Researcher: The target is a UspA domain-containing protein from unclassified Gammaproteobacteria.

Target sequence: MTNYLVPIDLAEEEFSEKVVGTAVQMATGVEDAQIYLMTVIPGIPAGIDVRYAVRGEMHGSADYPLQEWKEEMSKRLGGFAAEHVPQSMRAGTVVRNGTVYREIVEVAKDLDIGQIVMGAHSPTLADFLLGPNSARVARHAGCTVTVVREK

Starting minibinder: SEERKSKLRVLVISYIAAINFSPDKDYAEFVAEKIKKEFPDSDVAKMVAKLDVGKPLSKEEIEELYKLASQ

Modelled complex:
């Protein structure tokens, strides 16, 4: 079974379609290929204990509705997966919050990912959420990292 | 539509994170411009146009942004 992890930025859905499409093309013809999509809310809201937020747990009084926001992101990410990932390869979706590259590397380890497929900086795109992180993911990941360019 | 409202809420979450949680003025401006371009008649876009991405959002401003995105 070959597991793919595709981090995307839901604020950049057009480019995310290209990144996911590349992963689907790569997985086509691979027996038992499975694709996970993920997104990261960068940083930690004030008033949240970082140890518990990393585990997806919320303890005590949070100043922000982080769980509600993660559910909203999860709903939109699930719809994106349903639209762009064939059902036979659609393994699931993951929403994290924290340091973007660290969350990606941690999820890749936890899900035994064989290949991360993610976007890179493009001269026609500003250097945003995922672009700056691709080099750090490639350095720290224990698996193959494929970097998708706009063109 | 509910799909457009969901998209707006996701953009608002990204905007708030880019200003308050992991400050990034260039990304915050990118998200702000996307809100204004894709939702030009929304109350969210009107509010975002008045805000300074270099200044932390108050709790009240965060609540207002998300409330407007949920209407």
């Amino acid at each position: 079974m070959t597991n793919y992890l595709v981090p995307i930025d839901l604020a950049e859905e057009e480019f995310s379609e290209k990144v996911v499409g590349t992963a689907v093309q790569m997985a086509t013809g691979v027996e038992d290929a499975q694709i996970y999509l993920m997104t990261v809310i960068p940083g930690i809201p004030a008033g949240i204990d970082v140890r518990y937020a990393v585990r997806g747990e919320m303890h005590g009084s949070a100043d922000y509705p982080l769980q509600e926001w993660k559910e909203e992101m999860s709903k939109r990410l699930g719809g994106f997966a349903a639209e762009h990932v064939p059902q036979s390869m659609r393994a699931g979706t993951v929403v994290r919050n924290g340091t973007v590259y660290r969350e990606i590397v941690e999820v890749a380890k936890d899900l035994d990912i064989g290949q991360i497929v993610m976007g890179a900086h493009s001269p026609t795109l500003a250097d945003f959420l995922l672009g700056p992180n691709s080099a750090r993911v490639a350095r720290h990941a224990g698996c193959t990292v494929t970097v998708v360019r706009e063109k | 539509s509910e799909e457009r409202k969901s998209k707006l809420r996701v953009l608002v979450i990204s905007y708030i994170a880019a200003i308050n949680f992991s400050p990034d003025k260039d990304y915050a401006e990118f998200v702000a411009e996307k809100i204004k371009k894709e939702f030009p008649d929304s109350d969210v876009a009107k509010m975002v146009a008045k805000l300074d991405v270099g200044k932390p959002l108050s709790k009240e401003e965060i609540e207002e942004l998300y409330k407007l995105a949920s209407q």

Modeller: Every structure and change in binding here is a prediction rather than a measurement.

Researcher: What does Ser6Thr + Lys7Glu + Ile13Tyr do to the binder?

Modeller: Predicted binding is much weaker, with no reliable pose. In the starting design's first helix, Ser6 hydrogen-bonds to target Glu72, Lys7 lies against target Arg76, and Ile13 nestles among target Ile41, Trp69, Glu72 and Met73. Tyrosine may be too bulky there, but the swaps cannot be judged separately.

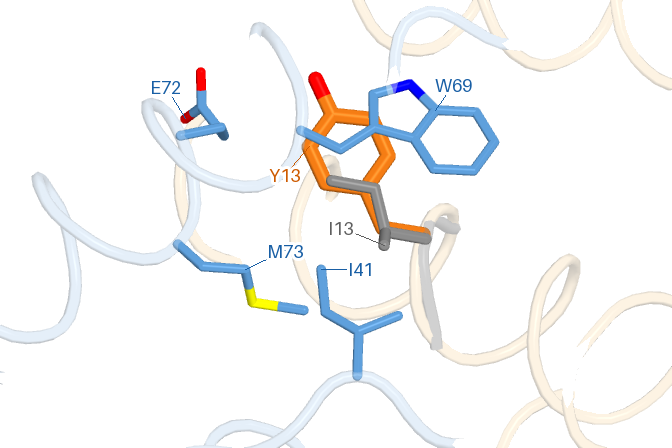
Ile13Tyr laid onto the earlier pose by target Ile41, Trp69, Glu72 and Met73, with the old side chain gray, the new one orange and target residues blue. These views use one predicted model apiece and draw its polar contacts as dashes; the text counts only contacts that most of the models share.

Researcher: And Ile62Met, in the fourth helix?

Modeller: It makes predicted binding much weaker. Ile62 packs against target Tyr64 and Trp69, whereas methionine only grazes target Asp63. A compact, branched side chain probably fits those rings better than a flexible one.

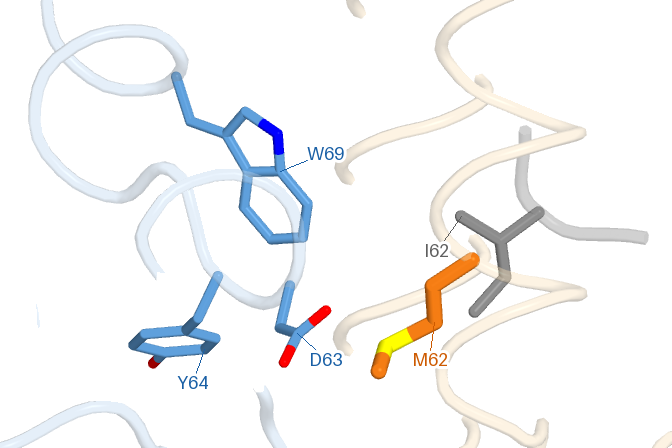
Ile62Met with target Asp63, Tyr64 and Trp69.

Researcher: What about Ile13Val + Ser14Trp + Phe21Asn?

Modeller: Predicted binding is far weaker, and the pose shifts. Trp14 gains a hydrogen bond to target Asp9 and broad packing, but the smaller Val13 keeps only target Trp69, and polar Asn21 loses phenylalanine's contacts with target Ile44, Tyr64 and Trp69. Any of these swaps could be responsible.

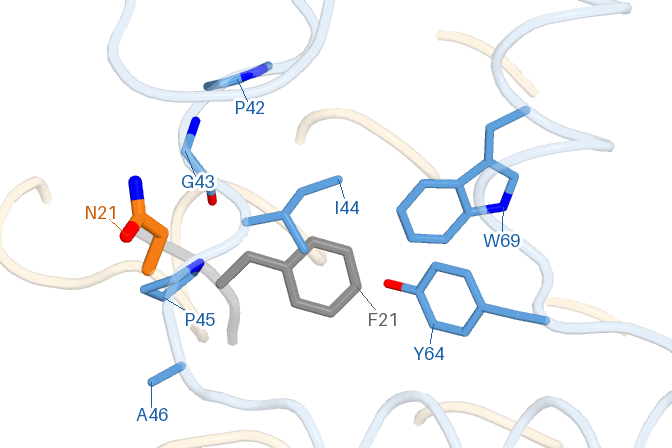
Phe21Asn beside target Pro42 to Ala46, Tyr64 and Trp69.

Researcher: How does Glu3Asp + Ile16Val + Phe30Lys fare?

Modeller: Predicted binding is stronger, and this becomes the baseline. Asp3 keeps the backbone hydrogen bond to target Arg76 and adds a salt bridge to it, while Val16 still touches target Trp69. In the second helix, Lys30 trades packing on target Glu12 and Phe128 for a salt bridge with that glutamate. The new charge pairs plausibly help, though neither is tested alone.

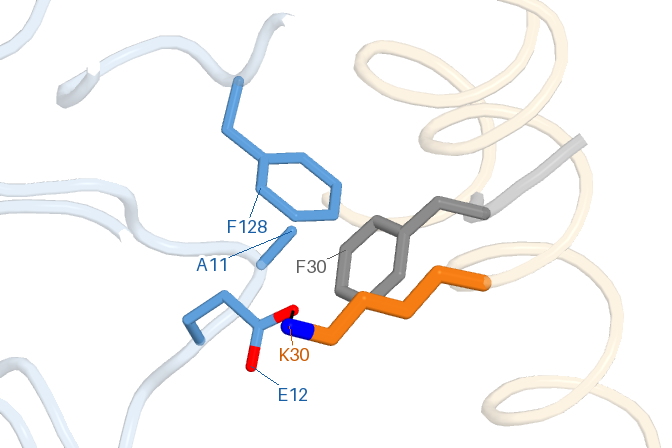
Phe30Lys with target Ala11, Glu12 and Phe128.

Researcher: What comes of Arg9Asn + Leu11Trp + Tyr27His?

Modeller: Much weaker predicted binding, and no trustworthy pose. The swaps remove Arg9's salt bridge to target Glu72, put a large ring where Leu11 meets target Ala11, and replace the tyrosine that hydrogen-bonds to target Asp9. Lost polar contacts and crowding are both possible causes.

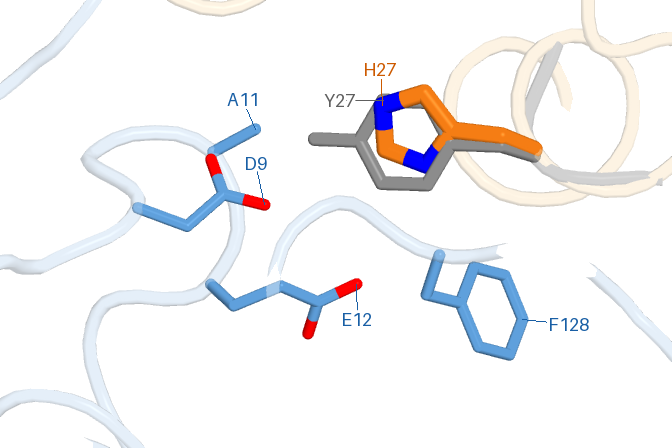
Tyr27His laid onto the earlier pose near target Asp9, Ala11, Glu12 and Phe128.

Researcher: And Glu2Asp + Ser6Phe + Phe21Tyr?

Modeller: Predicted binding is again far weaker, with the pose uncertain. Glu2 has no steady contact in this baseline. Phenylalanine cannot make Ser6's hydrogen bond to target Glu72, and Tyr21 adds a hydroxyl to a ring that rested on target Gly43, Ile44 and Trp69. Which matters more is unclear.

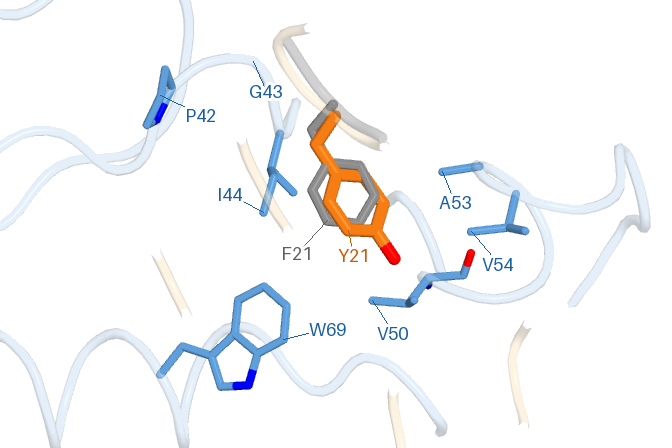
Phe21Tyr laid onto the earlier pose among target Pro42, Gly43, Ile44, Val50, Ala53, Val54 and Trp69.

Researcher: What happens with Ser6Gln + Asp26Trp + Lys34His?

Modeller: Predicted binding becomes much weaker, and no dependable pose emerges. In the baseline, Ser6 bonds to target Glu72, Asp26 touches target Ala126, and Lys34 forms a salt bridge with target Glu12. Histidine, being mostly neutral, would be a poor substitute in that charge pair, though the other swaps may also hurt.

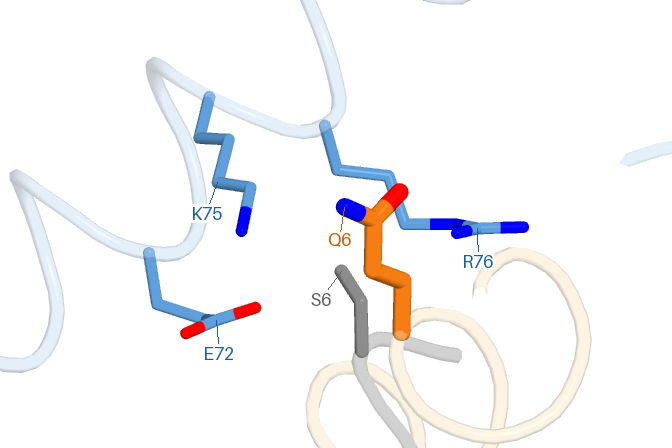
Ser6Gln laid onto the earlier pose by target Glu72, Lys75 and Arg76.

Researcher: What does Tyr66Trp do, in the fourth helix?

Modeller: Predicted binding is stronger, so Trp66 joins the baseline. Tyrosine packed on target Glu68 and Trp69. Tryptophan keeps the Trp69 contact, reaches target Pro65 and hydrogen-bonds to target Glu68. As the only swap, it earns the credit, probably because its larger ring offers both more surface and an NH donor.

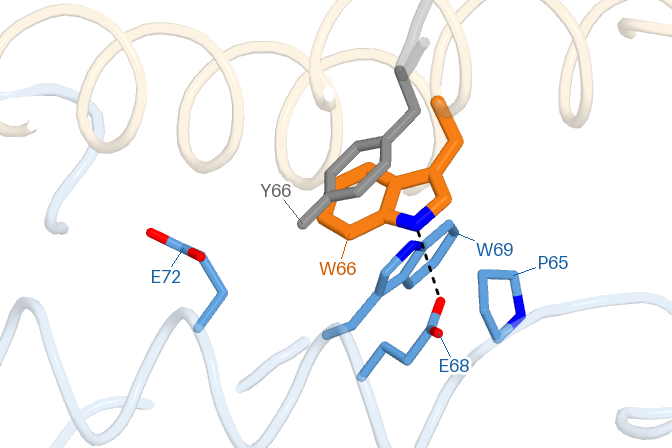
Tyr66Trp with target Pro65, Glu68, Trp69 and Glu72.

Researcher: How about Ile13Tyr + Tyr27Ile + Lys59Asn?

Modeller: Predicted binding is far weaker, and the binder adopts a different pose. Position 13 leaves target Trp69, Glu72 and Met73 for target Ile44, Ile48, Val50 and Ala53. Ile27 loses the hydrogen bond to target Asp9, and position 59 moves from target Asp63 to Asp9, Pro42 and Val100. As in the first round, tyrosine may not fit the original site at 13.

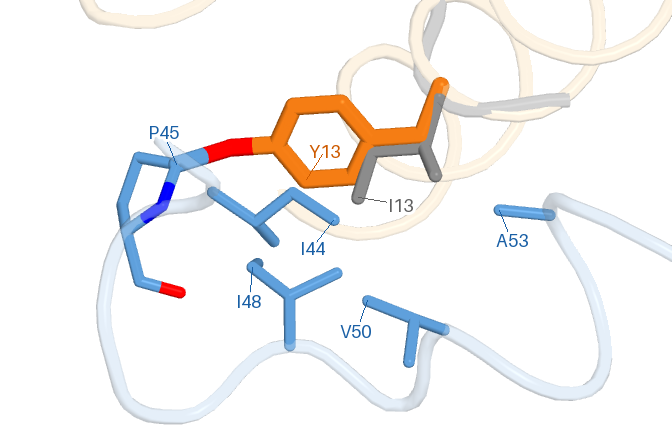
Ile13Tyr, with the old binder laid onto the new pose, near target Ile44, Pro45, Ile48, Val50 and Ala53.

Researcher: And Lys7Trp?

Modeller: This swap alone gives much weaker predicted binding and leaves the pose unresolved. Lys7 lies along target Arg76, where a rigid, bulky ring may be harder to accommodate than a slender chain.

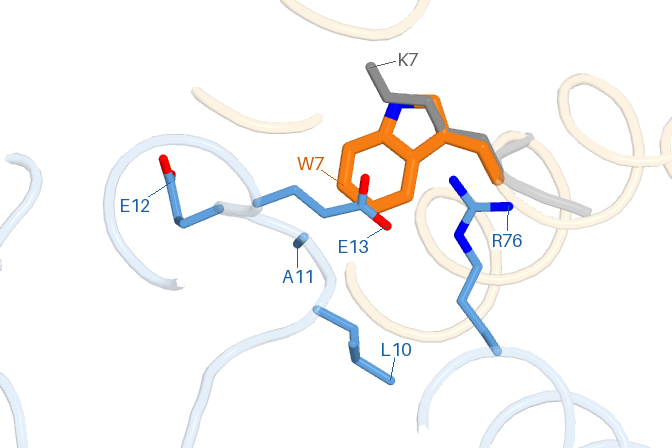
Lys7Trp laid onto the earlier pose near target Leu10 to Glu13 and Arg76.

Researcher: What about Lys7Ile + Leu11Met + Glu60Gly?

Modeller: Predicted binding is much weaker. Ile7 touches target Glu13 and Arg76, but Met11 only brushes target Ala11, where leucine packed, and binder Asp3 loses its backbone bond to target Arg76. Position 60 has no steady contact either way, although glycine could loosen the fourth helix.

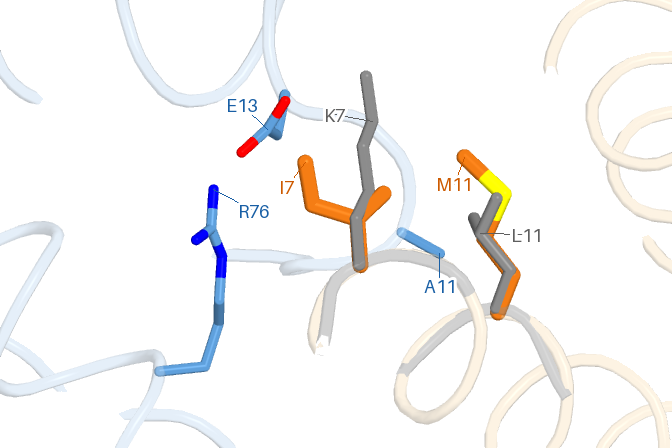
Lys7Ile + Leu11Met with target Ala11, Glu13 and Arg76.

Researcher: How does Ser6Glu + Asp26Glu + Trp66Tyr turn out?

Modeller: Far weaker in predicted binding, with a shifted pose. Glu6 exchanges serine's bond to target Glu72 for salt bridges with target Lys75 and Arg76, and Glu26 just skims target Thr124. Tyr66 gives up target Pro65 and hydrogen-bonds to target Glu72 instead of Glu68. New salt bridges evidently do not guarantee a gain.

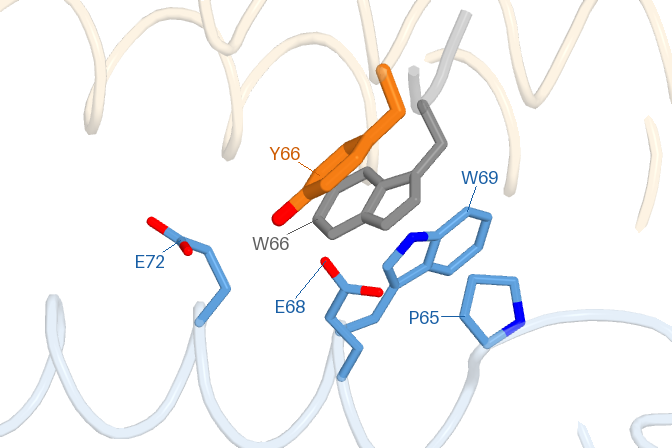
Trp66Tyr with target Pro65, Glu68, Trp69 and Glu72.

Researcher: And Ser6Asn + Leu11Ile + Trp66Tyr?

Modeller: Predicted binding is much weaker, without a credible pose. The swaps alter the side chains that meet target Glu72 and Ala11 and undo the favorable tryptophan. That reversal probably contributes, but may not explain the whole loss.

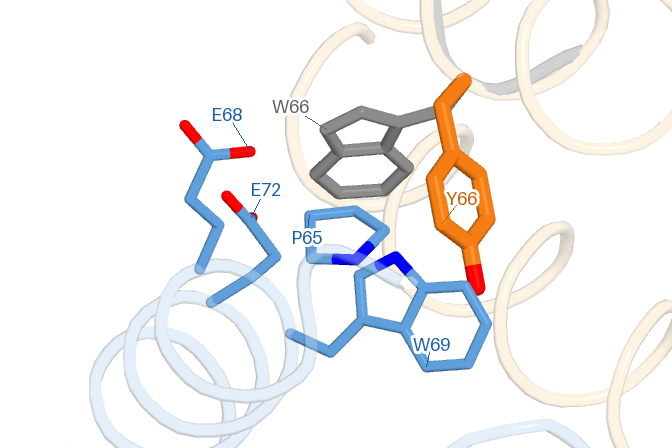
Trp66Tyr laid onto the earlier pose by target Pro65, Glu68, Trp69 and Glu72.

Researcher: What follows from Glu2Gly + Arg9Gln + Ala17Thr?

Modeller: Weaker predicted binding. Gly2 loses a faint contact with target Lys75, and Thr17 touches target Pro42 as alanine did. Neutral Gln9 avoids arginine's like-charge approach to target Lys75 but forfeits the salt bridge to target Glu72. Binder Ser6 and Ile13 also lose that glutamate, so a loosened hold on it is a plausible cause.

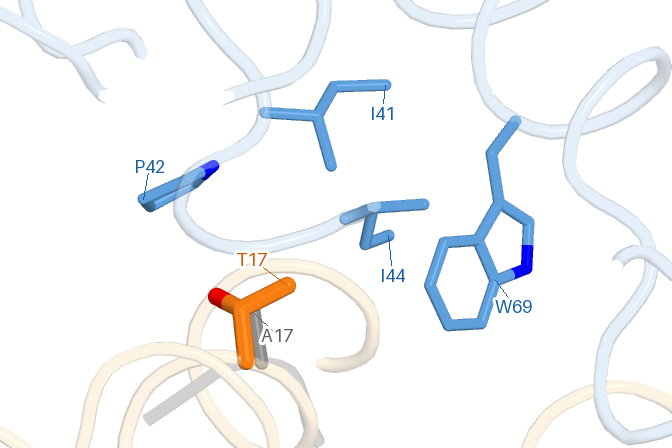
Ala17Thr with target Ile41, Pro42, Ile44 and Trp69.

Researcher: What does Glu63Pro do?

Modeller: Predicted binding is about the same, and the baseline stays. Binder Glu63, in the fourth helix, hardly reaches target Asp63, and proline has no steady contact, so little seems to be at stake here.

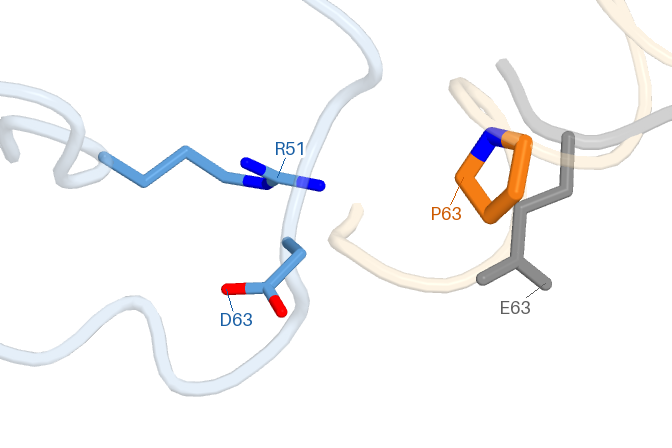
Glu63Pro near target Arg51 and Asp63.

Researcher: And Phe21Ala + Lys30Phe + Trp66Tyr?

Modeller: Predicted binding is far weaker, and the binder cannot be placed reliably. The swaps remove the ring that lay on target Gly43, Ile44, Tyr64 and Trp69, the charge Lys30 paired with target Glu12, and the tryptophan that bonded to target Glu68. The losses may compound, but none is isolated.

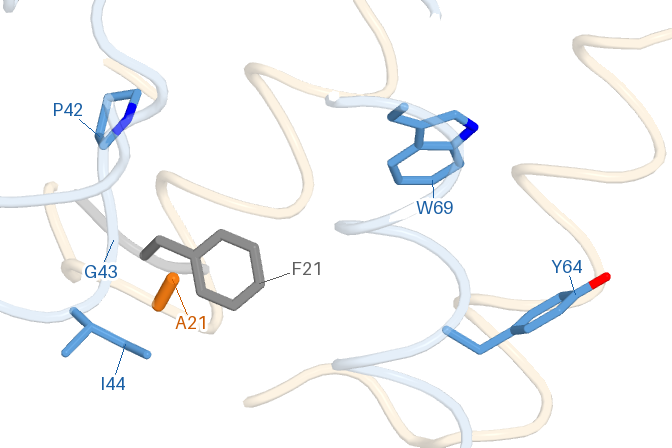
Phe21Ala with target Pro42, Gly43, Ile44, Tyr64 and Trp69.

Researcher: How about Lys30His?

Modeller: Predicted binding is essentially unchanged, so the baseline keeps lysine. Histidine replaces the salt bridge to target Glu12 with a hydrogen bond, suggesting that a polar partner is enough here.

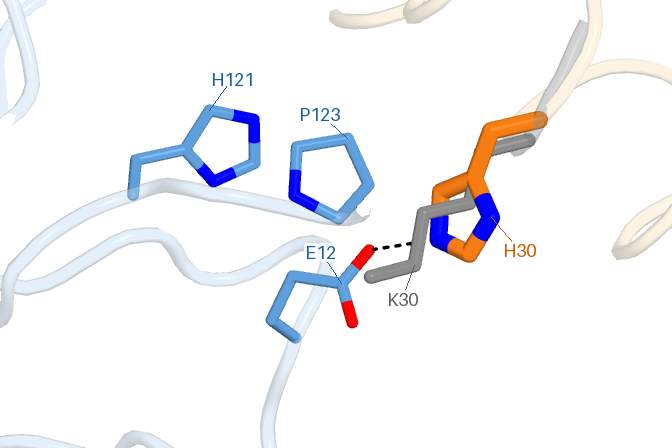
Lys30His with target Glu12, His121 and Pro123.

Researcher: What happens with Ser14His + Phe21Ala + Leu68Lys?

Modeller: Predicted binding is stronger, and all three swaps enter the baseline. Ser14 only grazed target Ala11 and Met73, whereas His14 packs on both and on target Leu10, and hydrogen-bonds to target Asp9. Ala21 keeps target Gly43 and Ile44 but loses Tyr64 and Trp69, while binder Val16 picks up target Tyr64. Position 68 has no steady contact before or after. Histidine filling a gap is the likeliest explanation, though unproven, and the ring at 21 is dispensable in this setting.

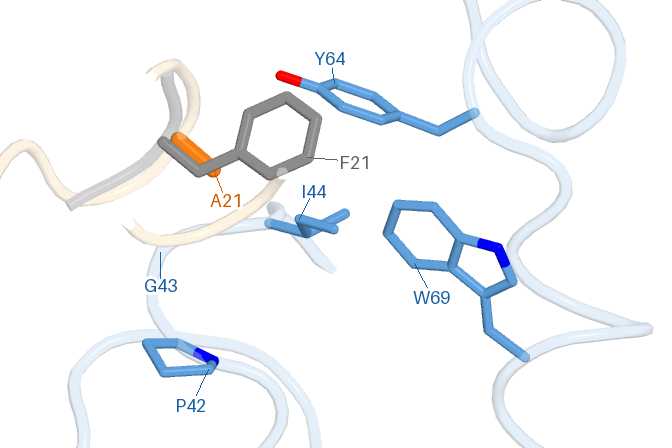
Phe21Ala with target Pro42, Gly43, Ile44, Tyr64 and Trp69.

Researcher: And Glu2Gly + His14Lys + Asp24Gly?

Modeller: Predicted binding is much weaker. Lys14 forms a salt bridge with target Asp9 and keeps Ala11, but loses target Leu10 and Met73. Gly2 drops the salt bridge that Glu2 makes with target Lys75 in this baseline, and loop position 24 has no steady contact either way. Charge may not replace histidine's packing, although the glycines could also destabilize the binder.

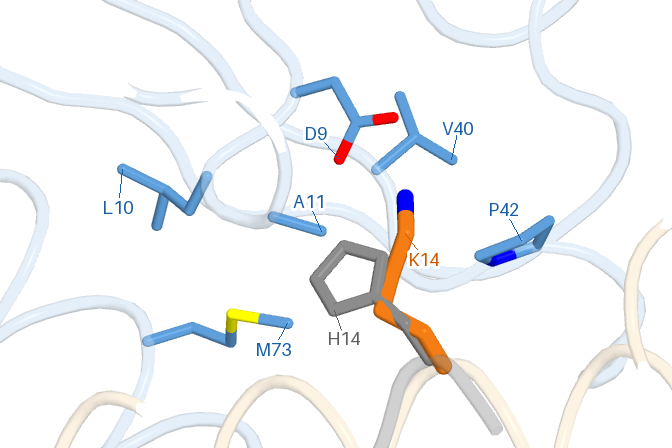
His14Lys with target Asp9, Leu10, Ala11, Val40, Pro42 and Met73.

Researcher: Which design is best overall?

Modeller: The one carrying Glu3Asp + Ser14His + Ile16Val + Phe21Ala + Phe30Lys + Tyr66Trp + Leu68Lys. Its predicted binding is much stronger than the starting design's, and its modelled interface is confident.

Final sequence: SEDRKSKLRVLVIHYVAAINASPDKDYAEKVAEKIKKEFPDSDVAKMVAKLDVGKPLSKEEIEELWKKASQ

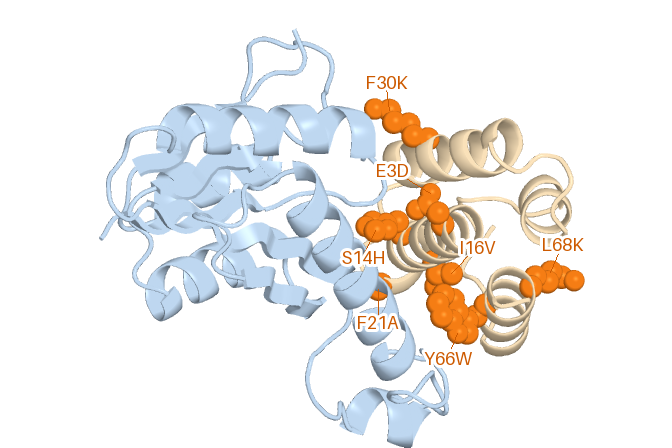
The final complex, with the target pale blue, the binder pale orange and side chains that differ from the start as orange spheres.

Researcher: So what does this target want from a binder?

Modeller: The predictions favor hydrophobic cover for target Tyr64, Trp69 and Met73, from binder Ile13, Val16, Ile62 and Trp66, with that tryptophan also bonding to target Glu68. Binder Val10, Leu11 and His14 cover target Leu10 and Ala11, and position 14 seems to suit histidine's modest size and ability to both pack and hydrogen-bond.

Around this core they favor complementary polar groups: binder Glu2 and Asp3 for target Lys75 and Arg76, Ser6 and Arg9 for target Glu72, and His14 and Tyr27 for target Asp9. Target Glu12 accepts lysine or histidine at binder position 30, though Lys34 makes that salt bridge in the final model.

Single swaps argue against tryptophan at binder position 7 and methionine at 62, and for tryptophan over tyrosine at 66. Replacing Ser6, Arg9, Leu11, Ile13 or Tyr27, or introducing glycine, also looks risky, though that evidence comes only from combined swaps.